# Side chains at the interface of a minibinder and a chaperone

The target is a chaperone, or possibly one domain of it.

Target sequence: MSEAVVRAIHGAGGVGALAKALGISYQAVQKWRRSGIPAERVLVVEKVSGISRSELRPDLYPPESPPSRTTRPIAANRRRA

Starting minibinder: SDFITETLKEDKRYVKKRRRRLRRLIRRAGAGNISPATLELRRQLRNVESAIDEIERELRRQRRKRLAAAQ

The two are predicted to dock like this:
Amino acid sequence: MSEAVVRAIHGAGGVGALAKALGISYQAVQKWRRSGIPAERVLVVEKVSGISRSELRPDLYPPESPPSRTTRPIAANRRRA
Amino acid sequence: SDFITETLKEDKRYVKKRRRRLRRLIRRAGAGNISPATLELRRQLRNVESAIDEIERELRRQRRKRLAAAQ
Repeated sequence: MSEAVVRAIHGAGGVGALAKALGISYQAVQKWRRSGIPAERVLVVEKVSGISRSELRPDLYPPESPPSRTTRPIAANRRRA
Repeated sequence: SDFITETLKEDKRYVKKRRRRLRRLIRRAGAGNISPATLELRRQLRNVESAIDEIERELRRQRRKRLAAAQ
């Protein structure tokens, strides 16, 4: 079952909102619940939904190794004056 | 829109880099290597090559849409 696809639809604001953001039909987005997200749509869906590319298509974007990613906080580049 | 096009270009760069890495790994494993690990790399390479074709096809579609809107 495509839980990542369902979460991505919710994160984008629903099927209609996601379809509009991509310039594709409502029915095309609905099909993804069964067929998965096509390769050319994955990164745009990540950007609009917050669901990672590795969750959407792990066959194209290998699952991240969790410990390494979580040890690099965004604020690491901050400098004190 | 520029957002979709720039996102597709970013995606293509990433997936092409992965294709290069997979090709290198398979080459180092040897032409006749049928180990499960090597077979998995070949499967991933096929998926990545298909994805590049799909991304490039969508980039052409986006360019056609922009040209049509400019007329």

All structures and binding effects described here are computed predictions, and none has been measured.

## The two binder helices and their target contacts

The first mutant changes Ile4 to Met and Glu10 to Asp in the binder's first helix. Ile4 rests against target Leu22, while Glu10 lies against target Leu43 and forms a salt bridge with Lys47. The pair is predicted to diminish binding sharply, and no reliable bound structure emerges. The shorter Asp may struggle to reach the lysine, but either mutation could be responsible.

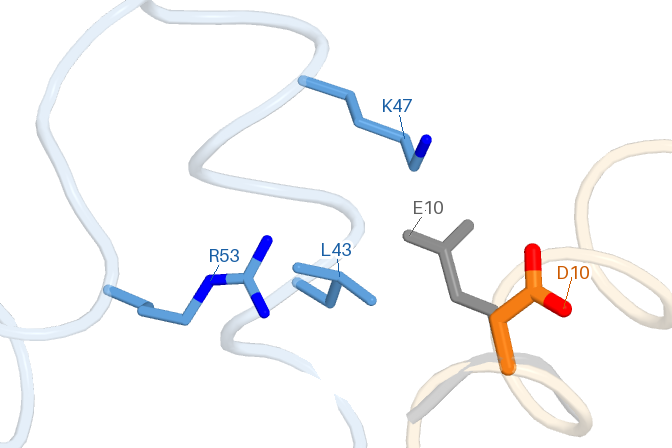
Glu10 to Asp, overlaid on the earlier pose, with the old side chain gray, the new one orange, and target Leu43, Lys47 and Arg53 blue. Here and below, any dashes link polar atoms that lie close in one sampled model; the description keeps to bonds found in a majority of the models.

In the binder's second helix, Ile55 to Val shortens a side chain that sits against target Glu40. This is expected to hurt badly. The binder can no longer be placed with confidence, which suggests that the missing methyl group matters for a close fit against the glutamate's hydrocarbon stem.

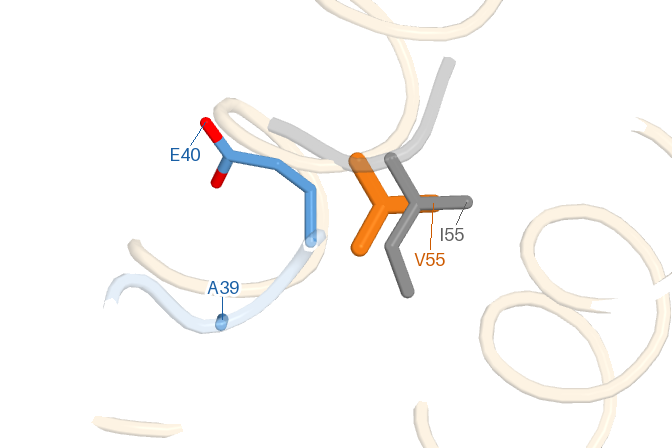
Ile55 to Val, beside target Ala39 and Glu40.

Next come Leu8 to Asn and Ala51 to Tyr, at binder positions touching target Glu40 and Leu60, respectively. Predicted binding is far weaker, with no dependable pose. Asn gives up hydrophobic surface and Tyr needs much more room than Ala, so both are plausible causes.

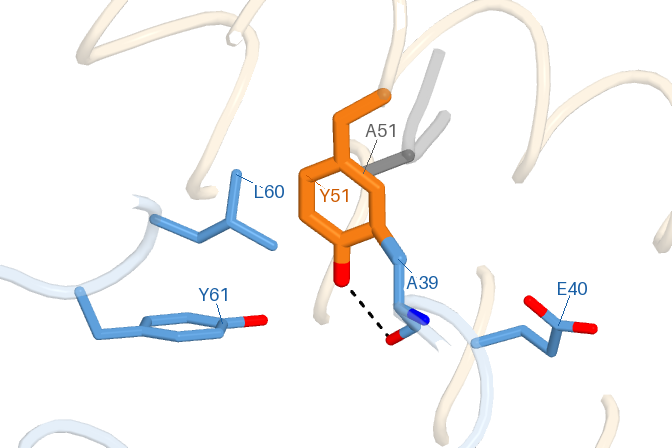
Ala51 to Tyr, among target Ala39, Glu40, Leu60 and Tyr61.

Another mutant combines Thr7 to Val with Ile55 to Val. Binder Thr7 nestles among target Leu43, Val44 and Lys47, while Ile55 meets target Glu40. The combination is predicted to weaken binding greatly and leaves the complex uncertain. Val55 does that alone, so all we learn about Val7 is that it offers no rescue.

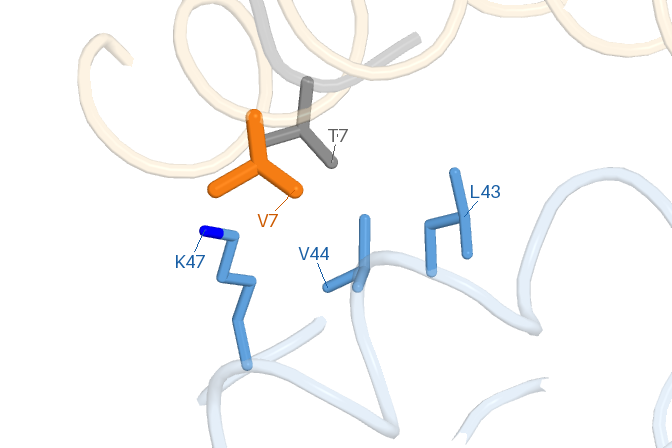
Thr7 to Val, facing target Leu43, Val44 and Lys47.

Toward the end of the second helix, Lys65 to His replaces a binder residue that only grazes target Gly23. The mutation is expected to hurt. There is no trustworthy pose, and so light an original contact does not explain the loss.

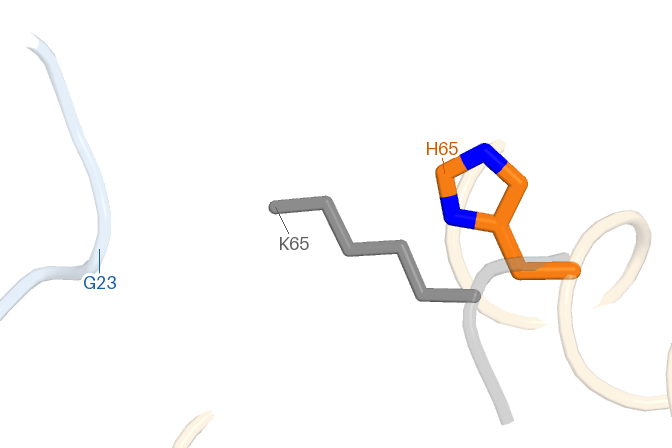
Lys65 to His, near target Gly23.

## Around the target loop from Asp59 to Pro62

Val48 to Tyr and Ala51 to Phe put two aromatic rings on the binder's second helix. Val48 just brushes target Leu60, and Ala51 sits against it. Together they are predicted to diminish binding, so the starting design is still the running best. The mutant has no clear placement, perhaps because the rings crowd the loop.

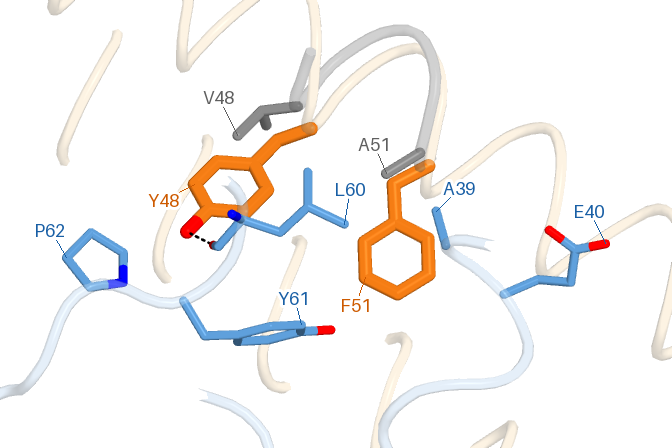
Val48 to Tyr and Ala51 to Phe, with target Ala39, Glu40, Leu60, Tyr61 and Pro62.

Val15 to Leu lengthens a first-helix side chain in contact with target Tyr61. It is predicted to boost binding greatly, and Leu15 is carried forward in the new running best. The partner is still Tyr61. Leucine's extra reach may give a snugger fit against the ring, and it also favors a helix more than valine does.

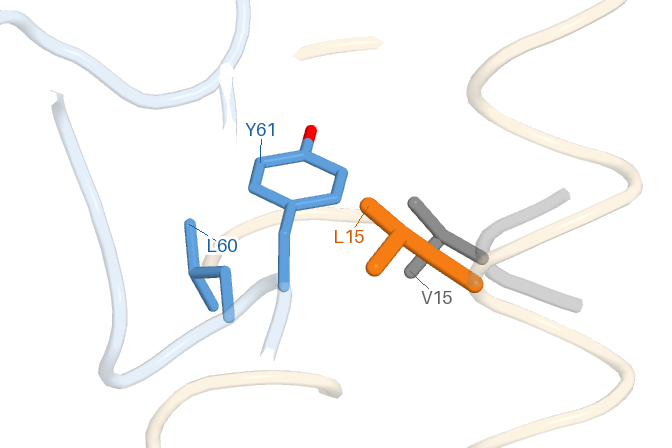
Val15 to Leu, next to target Leu60 and Tyr61.

On that background, Leu8 to Ser is paired with Asn47 to Thr. Binder Leu8 leans on target Glu40, while Asn47 skims target Asp59 and Leu60. The pair is expected to hurt severely. Thr47 keeps the same faint contacts, but Ser8 hardly reaches Glu40. Elsewhere, binder Ile55 picks up target Ala39, and binder Arg61 is no longer close to target Arg41. Lost packing at position 8 is the likeliest cause, though it is not tested alone.

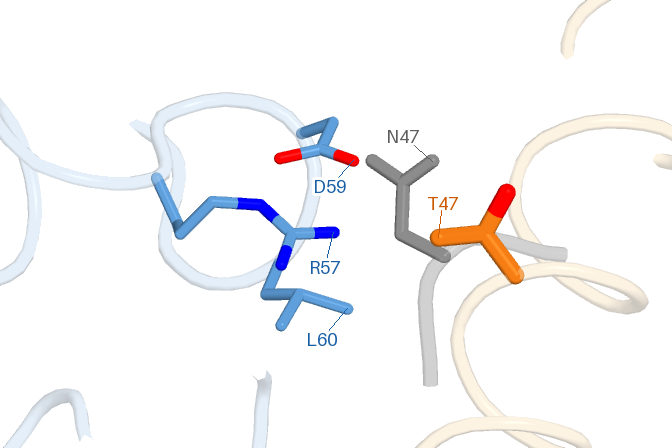
Asn47 to Thr, alongside target Arg57, Asp59 and Leu60.

Tyr14 to Leu and Arg18 to Ile alter binder residues that touch target Tyr61 and Pro62, respectively. This mutant is predicted to weaken binding. Leu14 meets target Arg53 as well as Tyr61, and Ile18 now contacts Tyr61 in place of Pro62. Losing arginine's long reach to the proline may be the cost, but the two effects cannot be separated.

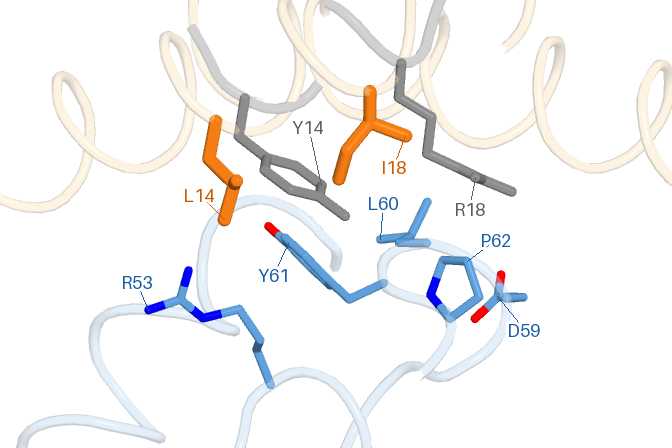
Tyr14 to Leu and Arg18 to Ile, with target Arg53 and the loop from Asp59 to Pro62.

## The second helix opposite target Glu40, Arg41 and Leu60

The next mutant carries Val48 to Ala and Glu58 to Phe. Binder Val48 has only a glancing contact with target Leu60. Glu58 lies against target Glu40, despite their shared charge, and forms a salt bridge with Arg41. Predicted binding drops steeply, and the bound arrangement is unresolved. Phe cannot make that salt bridge, which is a reasonable explanation, although Ala48 may contribute.

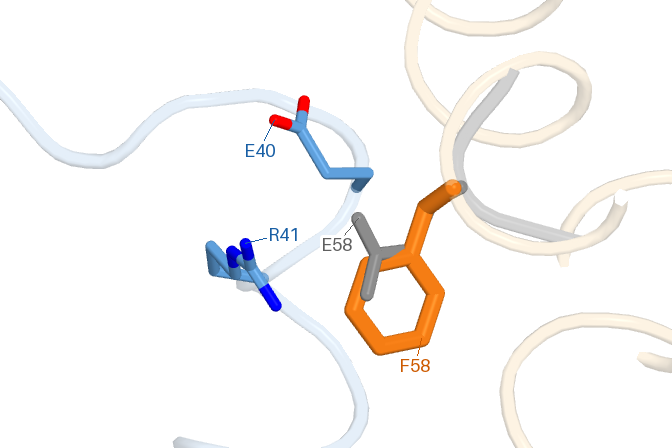
Glu58 to Phe, overlaid on the earlier pose beside target Glu40 and Arg41.

Ala51 to Ile, on its own, enlarges the binder residue resting on target Leu60. It is expected to hurt a great deal, and no convincing complex results. Along with the earlier mutants containing Tyr or Phe here, this suggests that the helix passes too close to the target for a bulky side chain.

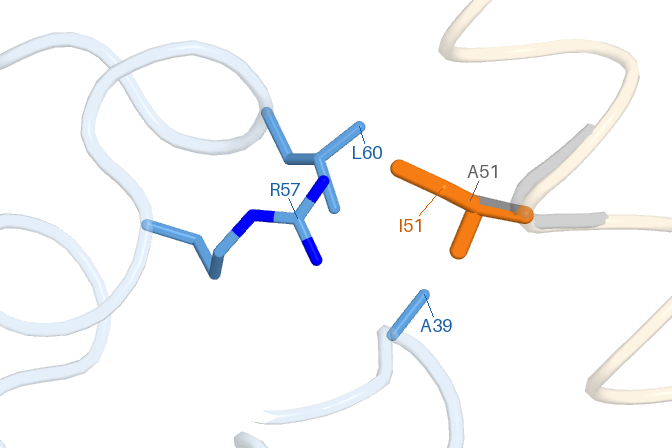
Ala51 to Ile, superimposed on the earlier pose with target Ala39, Arg57 and Leu60.

Arg61 to Gly removes a binder side chain whose positive charge sits near target Arg41. The mutation is predicted to diminish binding markedly. Gly61 makes no lasting contact with the target. Glycine's flexibility may loosen the helix enough to outweigh any relief from charge repulsion.

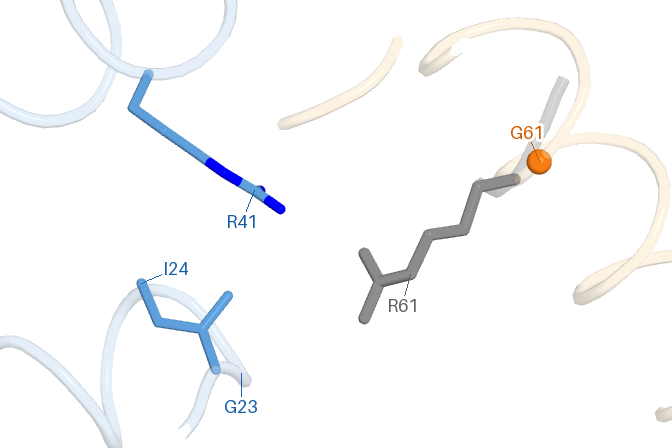
Arg61 to Gly, near target Gly23, Ile24 and Arg41.

Glu58 to Asp and Arg61 to Thr change both binder neighbors of target Arg41: its salt-bridge partner, which also touches target Glu40, and the nearby positive charge. Binding is predicted to weaken drastically, with no reliable pose to inspect. Asp may be too short to preserve the bridge, and both new residues are poorer helix formers than those they replace.

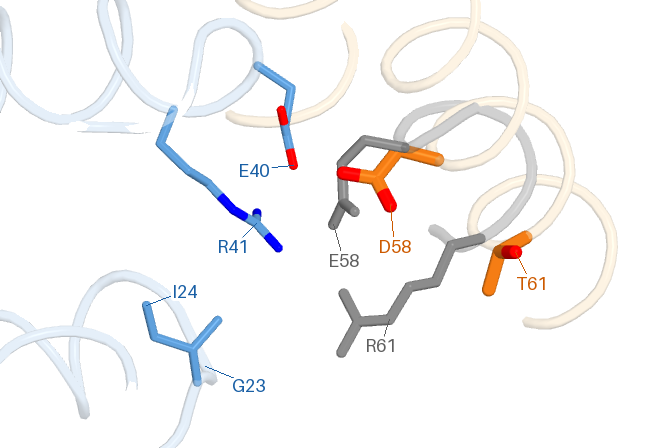
Glu58 to Asp and Arg61 to Thr, opposite target Gly23, Ile24, Glu40 and Arg41.

## The first helix along target Leu43 and Tyr61

Thr7 to Ile puts a larger, nonpolar side chain where the binder meets target Leu43, Val44 and Lys47. Predicted binding is essentially unchanged, and the running best keeps Thr7. Ile7 touches Leu43 and Val44 but not Lys47, which also loses its salt bridge to binder Glu10. Meanwhile, binder Asn47 settles against target Asp59 with a hydrogen bond, and binder Glu54 gains one to the backbone of target Ala39. The gains and losses may simply cancel.

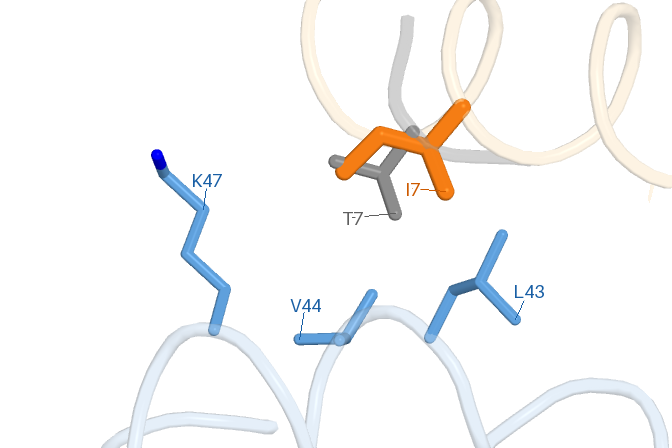
Thr7 to Ile, against target Leu43, Val44 and Lys47.

Thr7 to Val returns at that same site, now with Asp11 to Glu. Binder Asp11 touches target Leu43 and hydrogen-bonds to Tyr61. This pair is expected to hurt substantially. Glu11 retains both interactions, but Val7 reaches only Leu43, and the bridge from binder Glu10 to target Lys47 disappears. The Ile7 mutant loses that bridge at no net cost, so the difference may lie in thinner packing without compensating contacts, or in accommodating the longer Glu11.

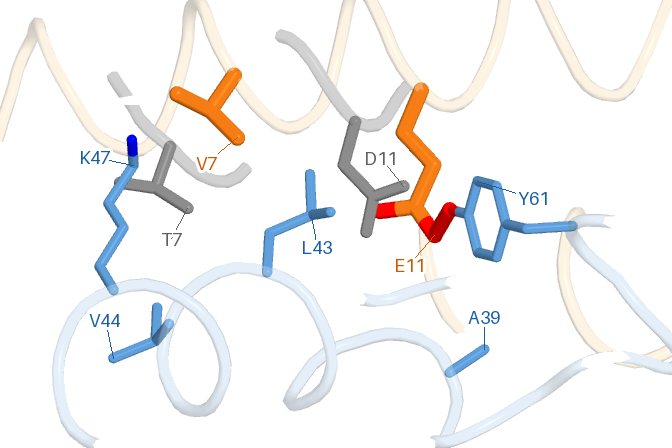
Thr7 to Val and Asp11 to Glu, with target Ala39, Leu43, Val44, Lys47 and Tyr61.

Tyr14 to Ile comes with Arg20 to Gln. Binder Tyr14 lies against target Tyr61, whereas Arg20 has no consistent target partner. The mutant is predicted to strengthen binding, and both mutations join the running best. Ile14 still contacts Tyr61, Gln20 has no regular partner either, and binder Arg61 is no longer near target Arg41. A compact hydrophobic residue may fit the ring better, or removing a positive charge may help against this arginine-rich target. Neither mutation can take sole credit.

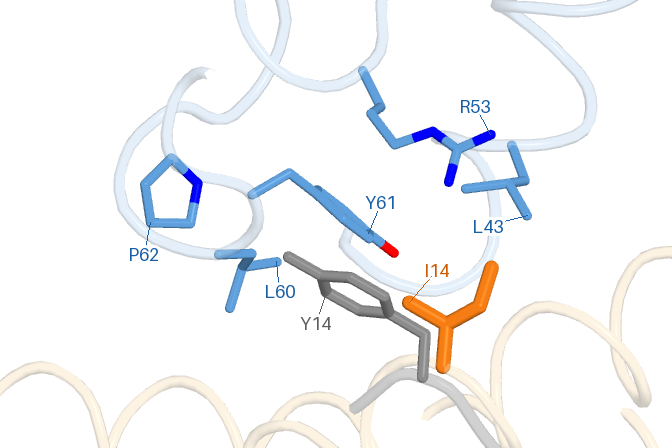
Tyr14 to Ile, among target Leu43, Arg53, Leu60, Tyr61 and Pro62.

## The binder's neighbors of target Glu40

Ile55 to Asn and Lys65 to Thr change a binder residue pressed against target Glu40 and another that lightly touches target Gly23. They are predicted to diminish binding heavily, leaving the binder's position in doubt. Since even Val is poorly tolerated at position 55, the polar Asn is the stronger suspect, though position 65 has also proved sensitive.

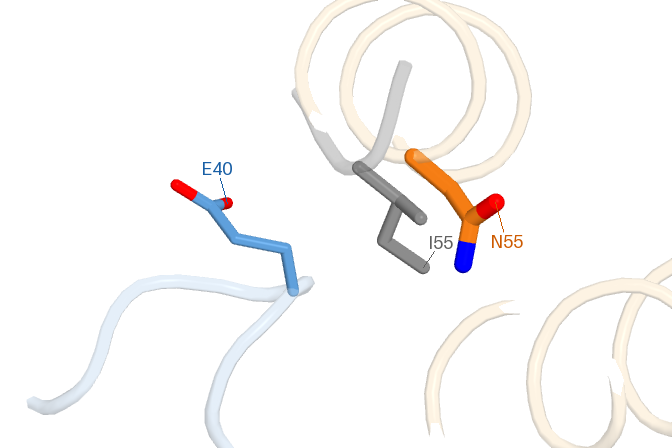
Ile55 to Asn, beside target Glu40.

Glu54 to Asp shortens an acidic binder residue that, in the running best, sits near the like charge of target Glu40. This is expected to help, and Asp54 is carried forward. It remains near that charge but now fits against Glu40, while binder Arg61 is again close to target Arg41. Better packing therefore seems a likelier reason than reduced repulsion.

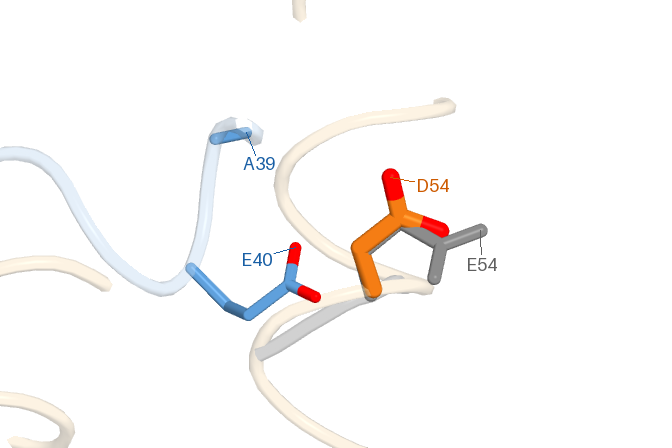
Glu54 to Asp, next to target Ala39 and Glu40.

Asp54 to His and Glu58 to Trp replace two binder acids that touch target Glu40, with Glu58 also bridging to target Arg41. The prediction is for much weaker binding, without a credible bound pose. Any benefit from removing like charges is probably outweighed by the bulk of the rings, the loss of the salt bridge, or both.

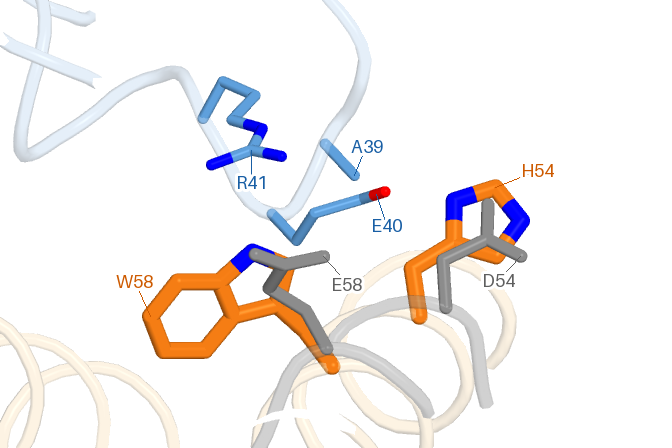
Asp54 to His and Glu58 to Trp, facing target Ala39, Glu40 and Arg41.

## The interface as a whole

The best design overall carries Tyr14 to Ile, Val15 to Leu, Arg20 to Gln and Glu54 to Asp. It has a confidently modelled interface and is predicted to bind far more strongly than the start.

Its sequence: SDFITETLKEDKRILKKRRQRLRRLIRRAGAGNISPATLELRRQLRNVESAIDDIERELRRQRRKRLAAAQ

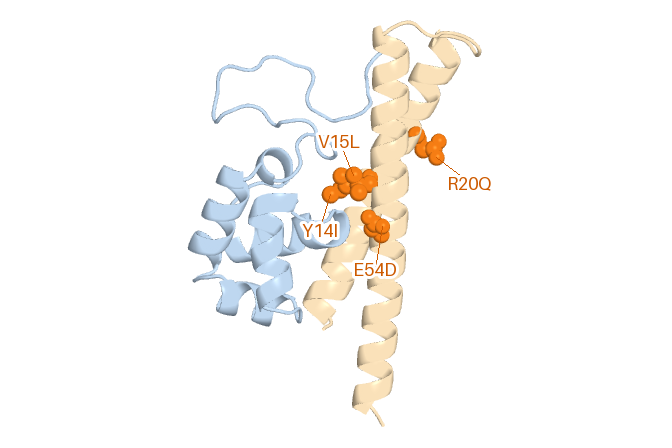
The whole final complex, with the target pale blue, the binder pale orange, and side chains that differ from the start as orange spheres.

On the binder's first helix, the predictions favor aliphatic side chains against target Tyr61, most clearly Leu15, accompanied by Ile14. Binder Phe3, Ile4 and Thr7 cover the target patch of Leu22, Leu43, Val44, Lys47 and Val48, with Ile also tolerated at position 7. The best design retains binder Glu10 for the salt bridge to target Lys47, Asp11 for the hydrogen bond to target Tyr61, and the long Arg18 against target Pro62, although none of these is varied alone.

On the second helix, the predictions favor a small Ala51 against target Leu60 and a full-sized Ile55 against target Glu40, which binder Leu8 also touches. They prefer the short Asp at position 54 and designs that keep Glu58 paired with target Arg41. They disfavor bulk at 51, a smaller residue at 55, Gly at 61 and His at 65, as well as combinations that put a small polar residue at 8 or a ring at 58. Nearby like charges are not, by themselves, a reason to remove a residue here: the best predicted binder keeps them beside both Glu40 and Arg41 of the target.